# Shaping a nanobody against a phage associated protein

The target was a phage associated protein: MFNQTQTVTYPATFLGAKKFKGEIDGSNIDTCSVLVATPLPAQSGNAVGFTAAQMKFGDSKNFSKLENLKYPCEVMVTVEMTSTGKGMVPSLIDFQVAEKPKG

The starting nanobody, numbered sequentially along its chain, was: EVQLVESGGGLVQPGGSLRLSCAASGFTFSDSYMSWVRQAPGKGLEWIGRIDPGGRTQYNPSLESLVTISRDNSKNTLYLQMNSLRAEDTATYYCARESTGPSESGELVFYWGQGTTVTVSS

The two are predicted to dock like this:
């Protein structure tokens, strides 16, 4: 479906961030995630509004880039898209805090 | 099952206009956040814009003067109006639905159609 590059830049709202570095079931895990305001699935009309969905952002070292933001935080995200056969899952590569209008 | 089917693509001359449609099923369209994205041959994905359930839009600044996104919730249809088309607007155009996936982790997922191709050529 898509050609070479699967990155895209678009606006999003960060609701929080979390990190983990440790061992689970014998595997070393080192991750950072942002929580993104995401529309609830409306497949049957039994949900409205937003939830906080996770998006990977490298490893736990990236948490320092997120730690001191004021949440909720309007941003422009650059993400890499990966196909899962049912949809495209974004992983965060970089972000910029959106400029606020003066006044 | 979520289905998104784009239509309305084709050959158009430079300076022309075209309206694309995206027929949606398998979810409550009137409560959804919908986007248009395009991919020119050999290029990466370019986000065009987003429309919320109430009809408010946000556009890629580089395209804002050329495009208008609208929706008709009674027909479960998303639209992209394109004006003053240029050769660089030649691309496959996709509608996309932003949502959570079925995973218990609550991951962010984009659902896409198969796209409709617009060719801008003399």
């Amino acid at each position: 479906m898509f050609n070479q590059t699967q990155t895209v830049t678009y606006p999003a709202t960060f609701l929080g961030a979390k990190k983990f570095k440790g061992e689970i079931d014998g595997s070393n895990i080192d991750t950072c995630s942002v929580l993104v305001a995401t529309p609830l699935p409306a497949q049957s009309g039994n949900a409205v509004g937003f939830t906080a969905a996770q998006m990977k952002f490298g490893d736990s070292k990236n948490f320092s880039k997120l730690e001191n933001l004021k949440y909720p935080c309007e941003v422009m995200v650059t993400v890499e898209m990966t196909s899962t056969g049912k949809g495209m899952v974004p992983s965060l590569i970089d972000f910029q805090v959106a400029e606020k209008p003066k006044g | 099952e979520v289905q998104l089917v784009e239509s309305g693509g084709g050959l158009v001359q430079p300076g022309g206009s075209l309206r694309l449609s995206c027929a949606a099923s398998g979810f409550t369209f009137s409560d959804s956040y919908m986007s248009w994205v395009r991919q020119a041959p050999g290029k990466g994905l370019e986000w065009i814009g987003r429309i919320d359930p109430g009809g408010r839009t946000q556009y890629n600044p580089s395209l804002e003067s050329l495009v208008t996104i609208s929706r008709d919730n009674s027909k479960n249809t998303l639209y992209l109006q394109m004006n003053s088309l240029r050769a660089e607007d030649t691309a496959t155009y996709y509608c996309a639905r932003e949502s959570t996936g079925p995973s218990e982790s609550g991951e962010l997922v984009f659902y896409w159609g198969q796209g409709t191709t617009v060719t801008v050529s003399s």

All structures, and all judgments of stronger, weaker or unchanged binding, were computed rather than measured.

## The CDR loops

Step 1 introduced Glu98→Trp/Glu107→Thr into the binder's CDR3, and predicted engagement of the target was essentially unchanged. Glu98 had rested against target Pro39, which the larger tryptophan only grazed, while position 107 stayed in marginal contact with target Ala53, Gln54 and Val89. The starting design remained the reference.

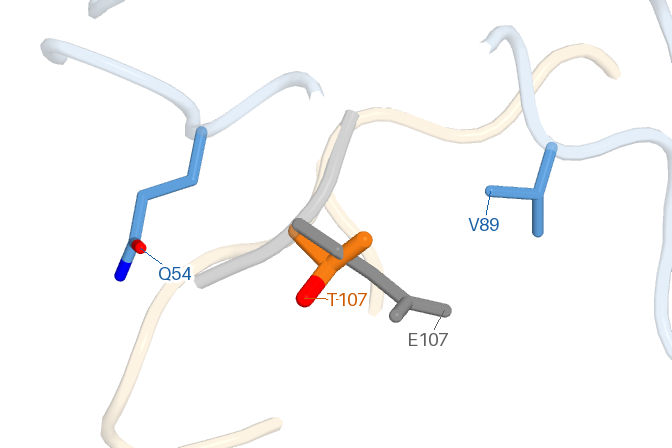
Glu107→Thr is shown with target Gln54 and Val89, the old side chain in gray, the new in orange and the target residues in blue. Only one of the repeated predictions is pictured each time, with dashes for its possible hydrogen bonds; a bond that most other predictions lack is treated as absent in the text.

Step 2, Thr100→Val/Gly106→Asp in CDR3, was classed as enhancing predicted affinity. Valine kept threonine's packing against target Thr38 while replacing a hydroxyl with a methyl, which may suit a largely nonpolar contact. Asp106 preserved the backbone hydrogen bond to target Gln54, and binder Leu108 gained contact with target Val36. Both mutations entered the reference.

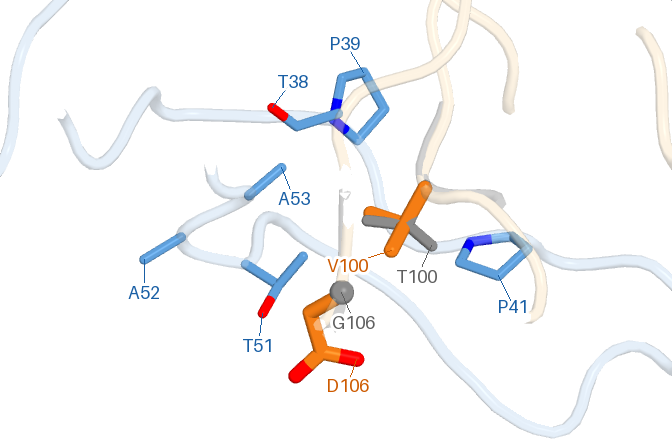
Thr100→Val/Gly106→Asp is shown with target Thr38, Pro41, Thr51 and Ala53.

In step 3, Tyr33→Trp/Pro53→Thr was predicted to help binding. In CDR1, tryptophan lay against target Pro39 and Phe50 as tyrosine had, perhaps covering these nonpolar rings more fully. Position 53 in CDR2 had no lasting contact either way. The pair was carried forward, although binder Leu45 lost a backbone hydrogen bond to target Thr7 and binder Glu98 its packing against target Pro39.

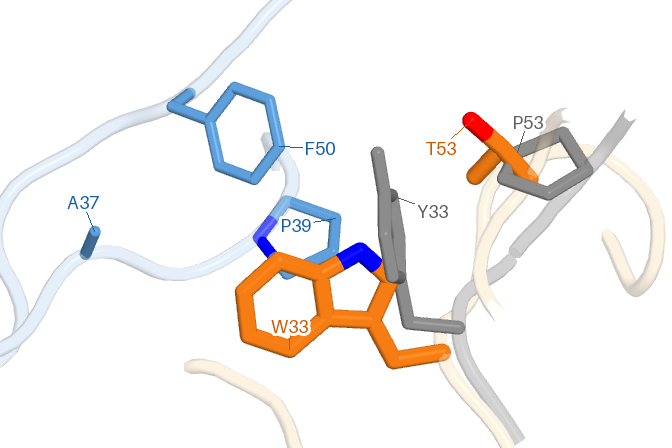
Tyr33→Trp/Pro53→Thr is shown with target Ala37, Pro39 and Phe50.

With Asp31→Ser/Thr57→Val in step 4, modelled association was favored over the reference. Ser31 in CDR1 brushed target Ala42 as well as Pro39 and Leu40, while position 57 in CDR2 stayed off the interface. Binder Thr28 and Leu108 lost packing against target Ala42 and Val36, respectively, so the contacts did not explain the gain. This variant became the reference.

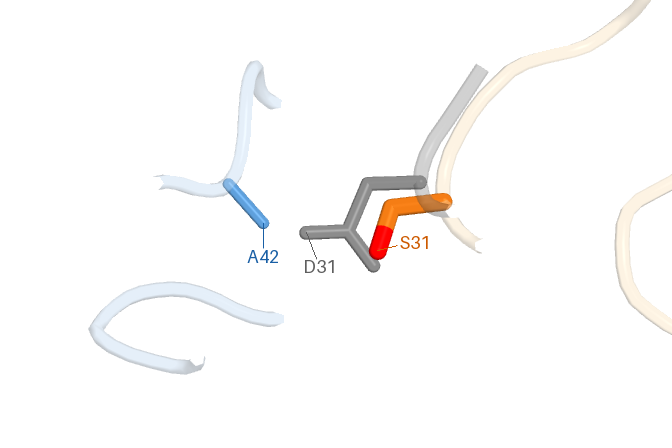
Asp31→Ser is shown with target Ala42.

## The end of CDR3 and the flanking loops

In step 5, Gln58→Ile/Val109→Ile had a neutral influence on predicted binding. The longer Ile109 reached target Lys86 and Val89 in addition to Gly87, and binder Leu108 added target Val36 and Met55. Position 58 in CDR2 still only skimmed target Pro11. The extra contact brought no clear benefit, and neither mutation was kept.

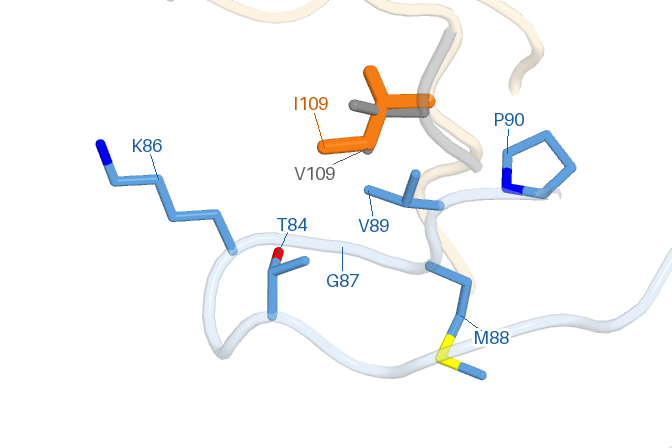
Val109→Ile is shown with target Lys86, Gly87 and Val89.

Step 6 tested Val109→Gln/Phe110→Arg, and predicted engagement waned sharply. Phe110 had nestled among target Tyr10, Met81 and Pro90. Arginine kept the backbone hydrogen bond to target Met88 but lost Pro90, and Gln109 gave up the packing against target Gly87. A charge probably suited this hydrophobic patch poorly, and the reference stood.

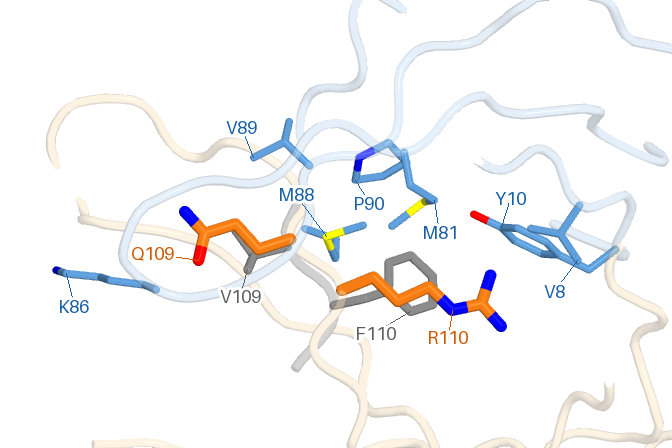
Val109→Gln/Phe110→Arg is shown with target Tyr10, Met81, Met88 and Pro90.

Step 7, Arg50→Val/Gln58→Trp/Phe110→Gln, was classed as greatly reducing predicted affinity and was discarded. The binder could not be placed reliably, so its new contacts were unknown. Removing both the Phe110 ring and the Arg50 side chain, which had hydrogen-bonded to the backbone of target Pro11, was a plausible cause.

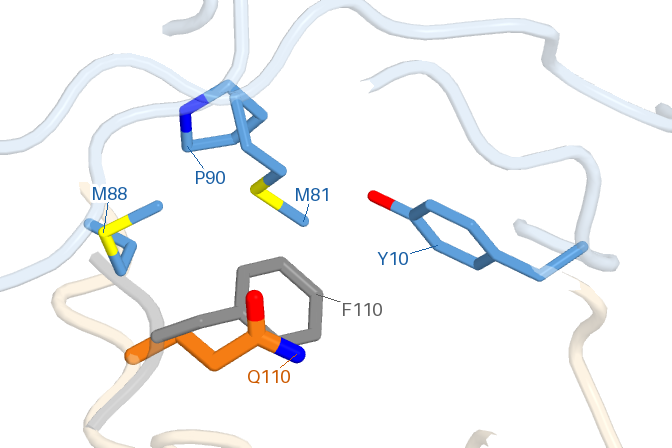
Phe110→Gln, laid onto the earlier design's pose, is shown with target Tyr10, Met81, Met88 and Pro90.

In step 8, Ser31→Gly/Gln58→Tyr was predicted to hurt binding. Gly31 lost a light touch on target Ala42, and Tyr58 one on target Pro11, while binder Thr28 and Leu108 gained packing against target Ala42 and Thr38, respectively. These small shifts offered no clear explanation, and the pair was dropped.

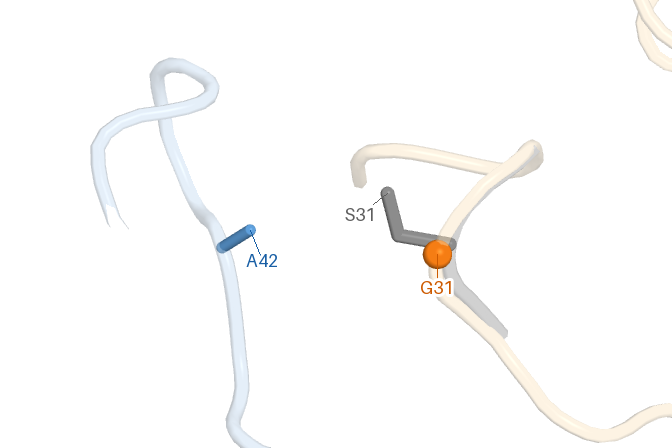
Ser31→Gly is shown with target Ala42.

With Ser99→Arg/Phe110→Ile in step 9, modelled association was strongly disfavored relative to the reference, which was retained. Arg99 was peripheral, like the serine before it. Ile110 still met target Met81 and Pro90 but no longer Tyr10, suggesting that a hydrophobic side chain could not simply stand in for an aromatic ring.

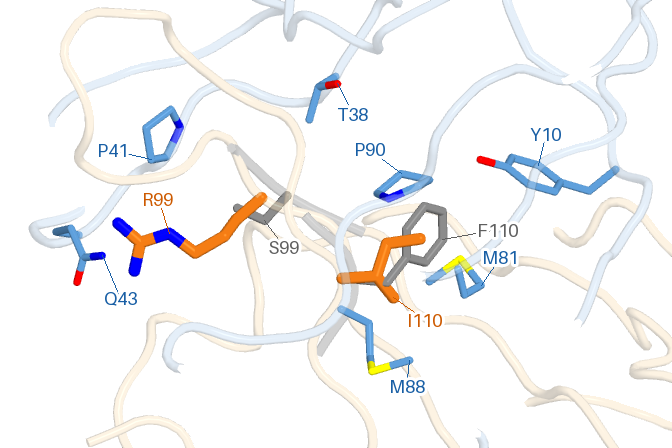
Ser99→Arg/Phe110→Ile is shown with target Tyr10, Thr38, Gln43, Met81 and Pro90.

In step 10, Gln58→Tyr/Leu108→Tyr disfavored predicted binding and was set aside. Leu108 had sat against target Ala53 and Pro90. Tyr108 added target Tyr10, Val36, Thr38 and Met55, including a hydrogen bond to Tyr10, while Tyr58 again lost touch with the target. Since step 8 also contained Tyr58, the decline could not be assigned to position 108.

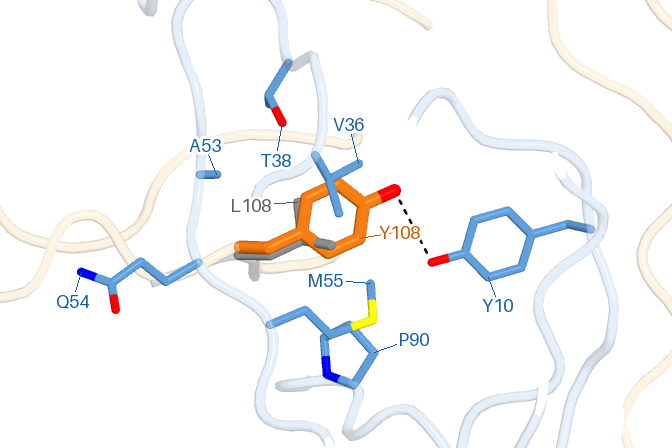
Leu108→Tyr is shown with target Tyr10, Val36, Thr38, Ala53, Met55 and Pro90.

## Hydrogen bonds around target Tyr10 and Pro11

Step 11 made Arg50→Gln/Asp106→Ile, and predicted engagement weakened. Ile106 retained the backbone bond to target Gln54, and binder Val100 shifted from target Thr38 to Pro41. The shorter Gln50 lost the hydrogen bond to target Pro11, a likely contributor. The reference was unchanged.

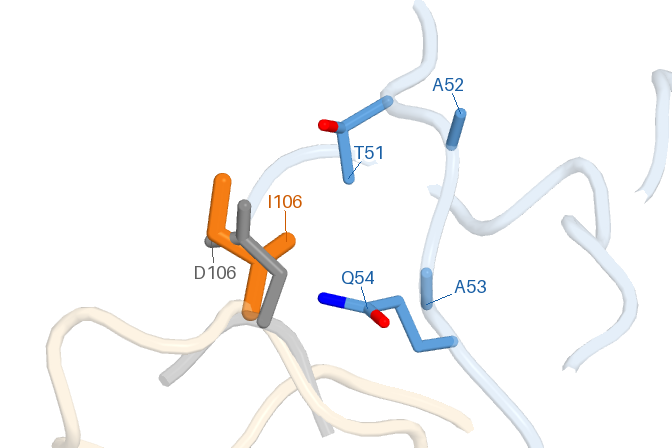
Asp106→Ile is shown with target Thr51, Ala52, Ala53 and Gln54.

Step 12, Ser103→Thr/Phe110→Tyr, was classed as reducing predicted affinity and was not adopted. Binder position 103 made no stable contact before or after. Tyr110 kept phenylalanine's contacts and added a hydrogen bond to target Tyr10, which perhaps did not repay the cost of stripping water from its hydroxyl.

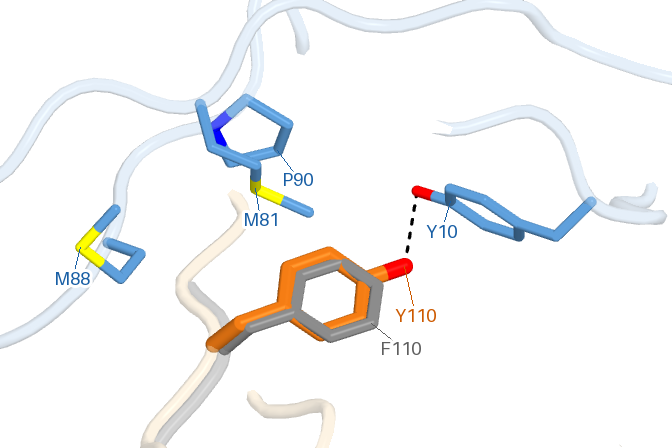
Phe110→Tyr is shown with target Tyr10, Met81, Met88 and Pro90.

In step 13, Val109→Ile/Phe110→Tyr was computed to hurt binding, leaving the reference in place. Ile109 again spread onto target Lys86 and Val89, and Tyr110 again bonded to target Tyr10. Because Ile109 had been tolerated in step 5, the tyrosine shared with step 12 was the likelier cause.

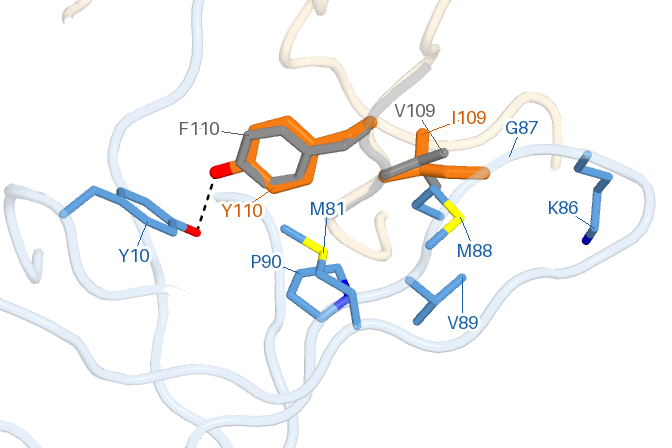
Val109→Ile/Phe110→Tyr is shown with target Tyr10, Met81, Lys86, Val89 and Pro90.

## CDR2 and the stretch of CDR3 beside target Gln54

With Gly54→Asp/Gly101→Asp/Glu107→Arg in step 14, modelled association was favored over the reference. Neither new aspartate held a lasting contact, and Arg107 leaned on target Val89 as glutamate had in the reference. The contacts did not account for the gain, though altered charge or reduced loop flexibility might. All three mutations were carried forward.

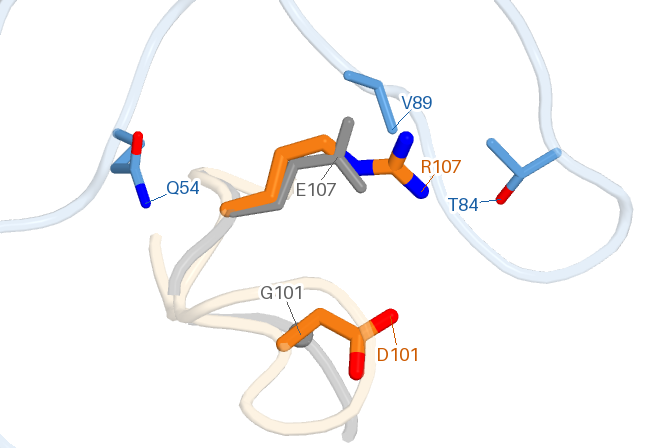
Gly101→Asp/Glu107→Arg is shown with target Gln54, Thr84 and Val89.

In step 15, Arg56→Thr/Ser105→Gly had little influence on predicted binding and was not kept. Position 56 stayed clear of the target. Position 105 bonded to target Gln54 through its own backbone, which glycine could also supply.

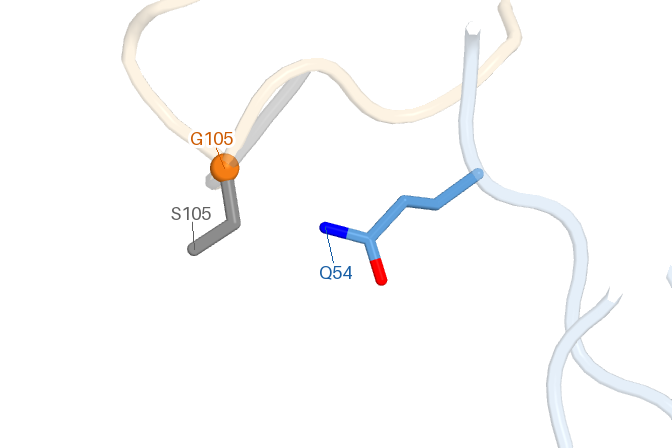
Ser105→Gly is shown with target Gln54.

Step 16 tried Arg107→Gln/Phe110→Trp, and predicted engagement persisted at about the same level. Gln107 maintained contact with target Val89. Trp110 preserved phenylalanine's contacts and hydrogen-bonded to target Tyr10, so the patch apparently had room for a larger ring, although the two mutations could have offset each other. The reference stayed.

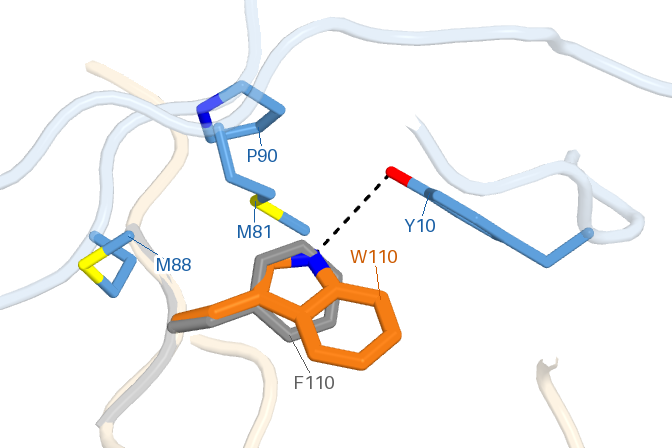
Phe110→Trp is shown with target Tyr10, Met81, Met88 and Pro90.

Step 17, Arg50→Tyr/Leu108→Ile, was classed as lowering predicted affinity and was dropped. Tyr50 traded the bond to target Pro11 for contacts with the target's terminal Lys102 and Gly103. That lysine also met binder Trp33 and formed a salt bridge with binder Glu98, while Ile108 added target Val36 and Met55. Holding a presumably mobile tail may have been a poor exchange for the Pro11 bond.

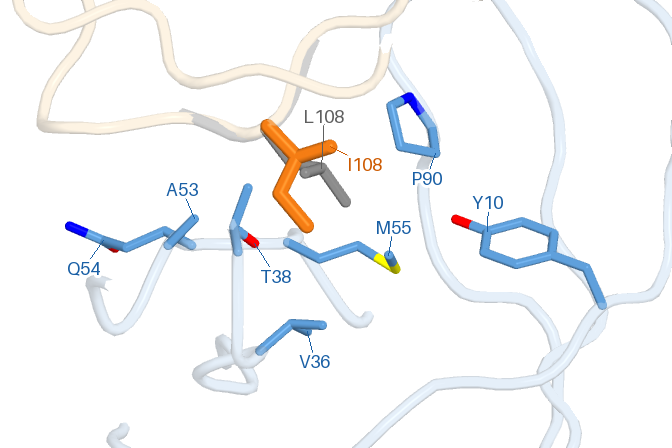
Leu108→Ile is shown with target Val36, Ala53, Gln54, Met55 and Pro90.

## The whole interface

The best design came from step 14 and was predicted to bind far better than the start, with a confidently modelled interface: EVQLVESGGGLVQPGGSLRLSCAASGFTFSSSWMSWVRQAPGKGLEWIGRIDTDGRVQYNPSLESLVTISRDNSKNTLYLQMNSLRAEDTATYYCARESVDPSESDRLVFYWGQGTTVTVSS

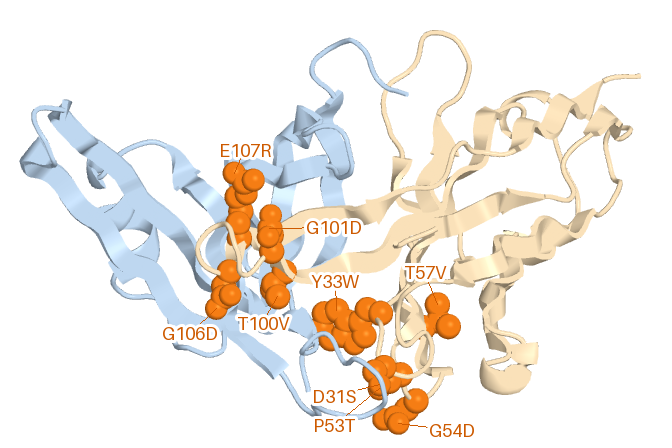
The final complex is shown with the target in pale blue, the binder in pale orange and the side chains that differ from the start as orange spheres.

The predictions favored an aromatic ring at binder position 110, against target Tyr10, Met81 and Pro90: phenylalanine, or possibly tryptophan. They also favored Arg50, a long hydrogen-bond donor reaching the backbone of target Pro11. Binder positions 105, 106 and 108 held target Gln54 through their backbones, with Leu108 against target Ala53 and Pro90. The framework's Leu45, Trp47, Tyr94 and Trp112 added packing near the target's N-terminus but were never varied.

Trp33 against target Pro39 and Phe50, and Val100 against target Thr38, Pro41, Thr51 and Ala53, supplied nonpolar surface in the favored design. Like Ser31, Asp106 and Arg107, they arrived with other mutations and could not be credited alone.

The predictions disfavored every variant that replaced Arg50, placed tyrosine at 58, or put arginine, glutamine, isoleucine or tyrosine at 110. Overall, they favored preserving the anchors at 50 and 110 over simply adding contacts.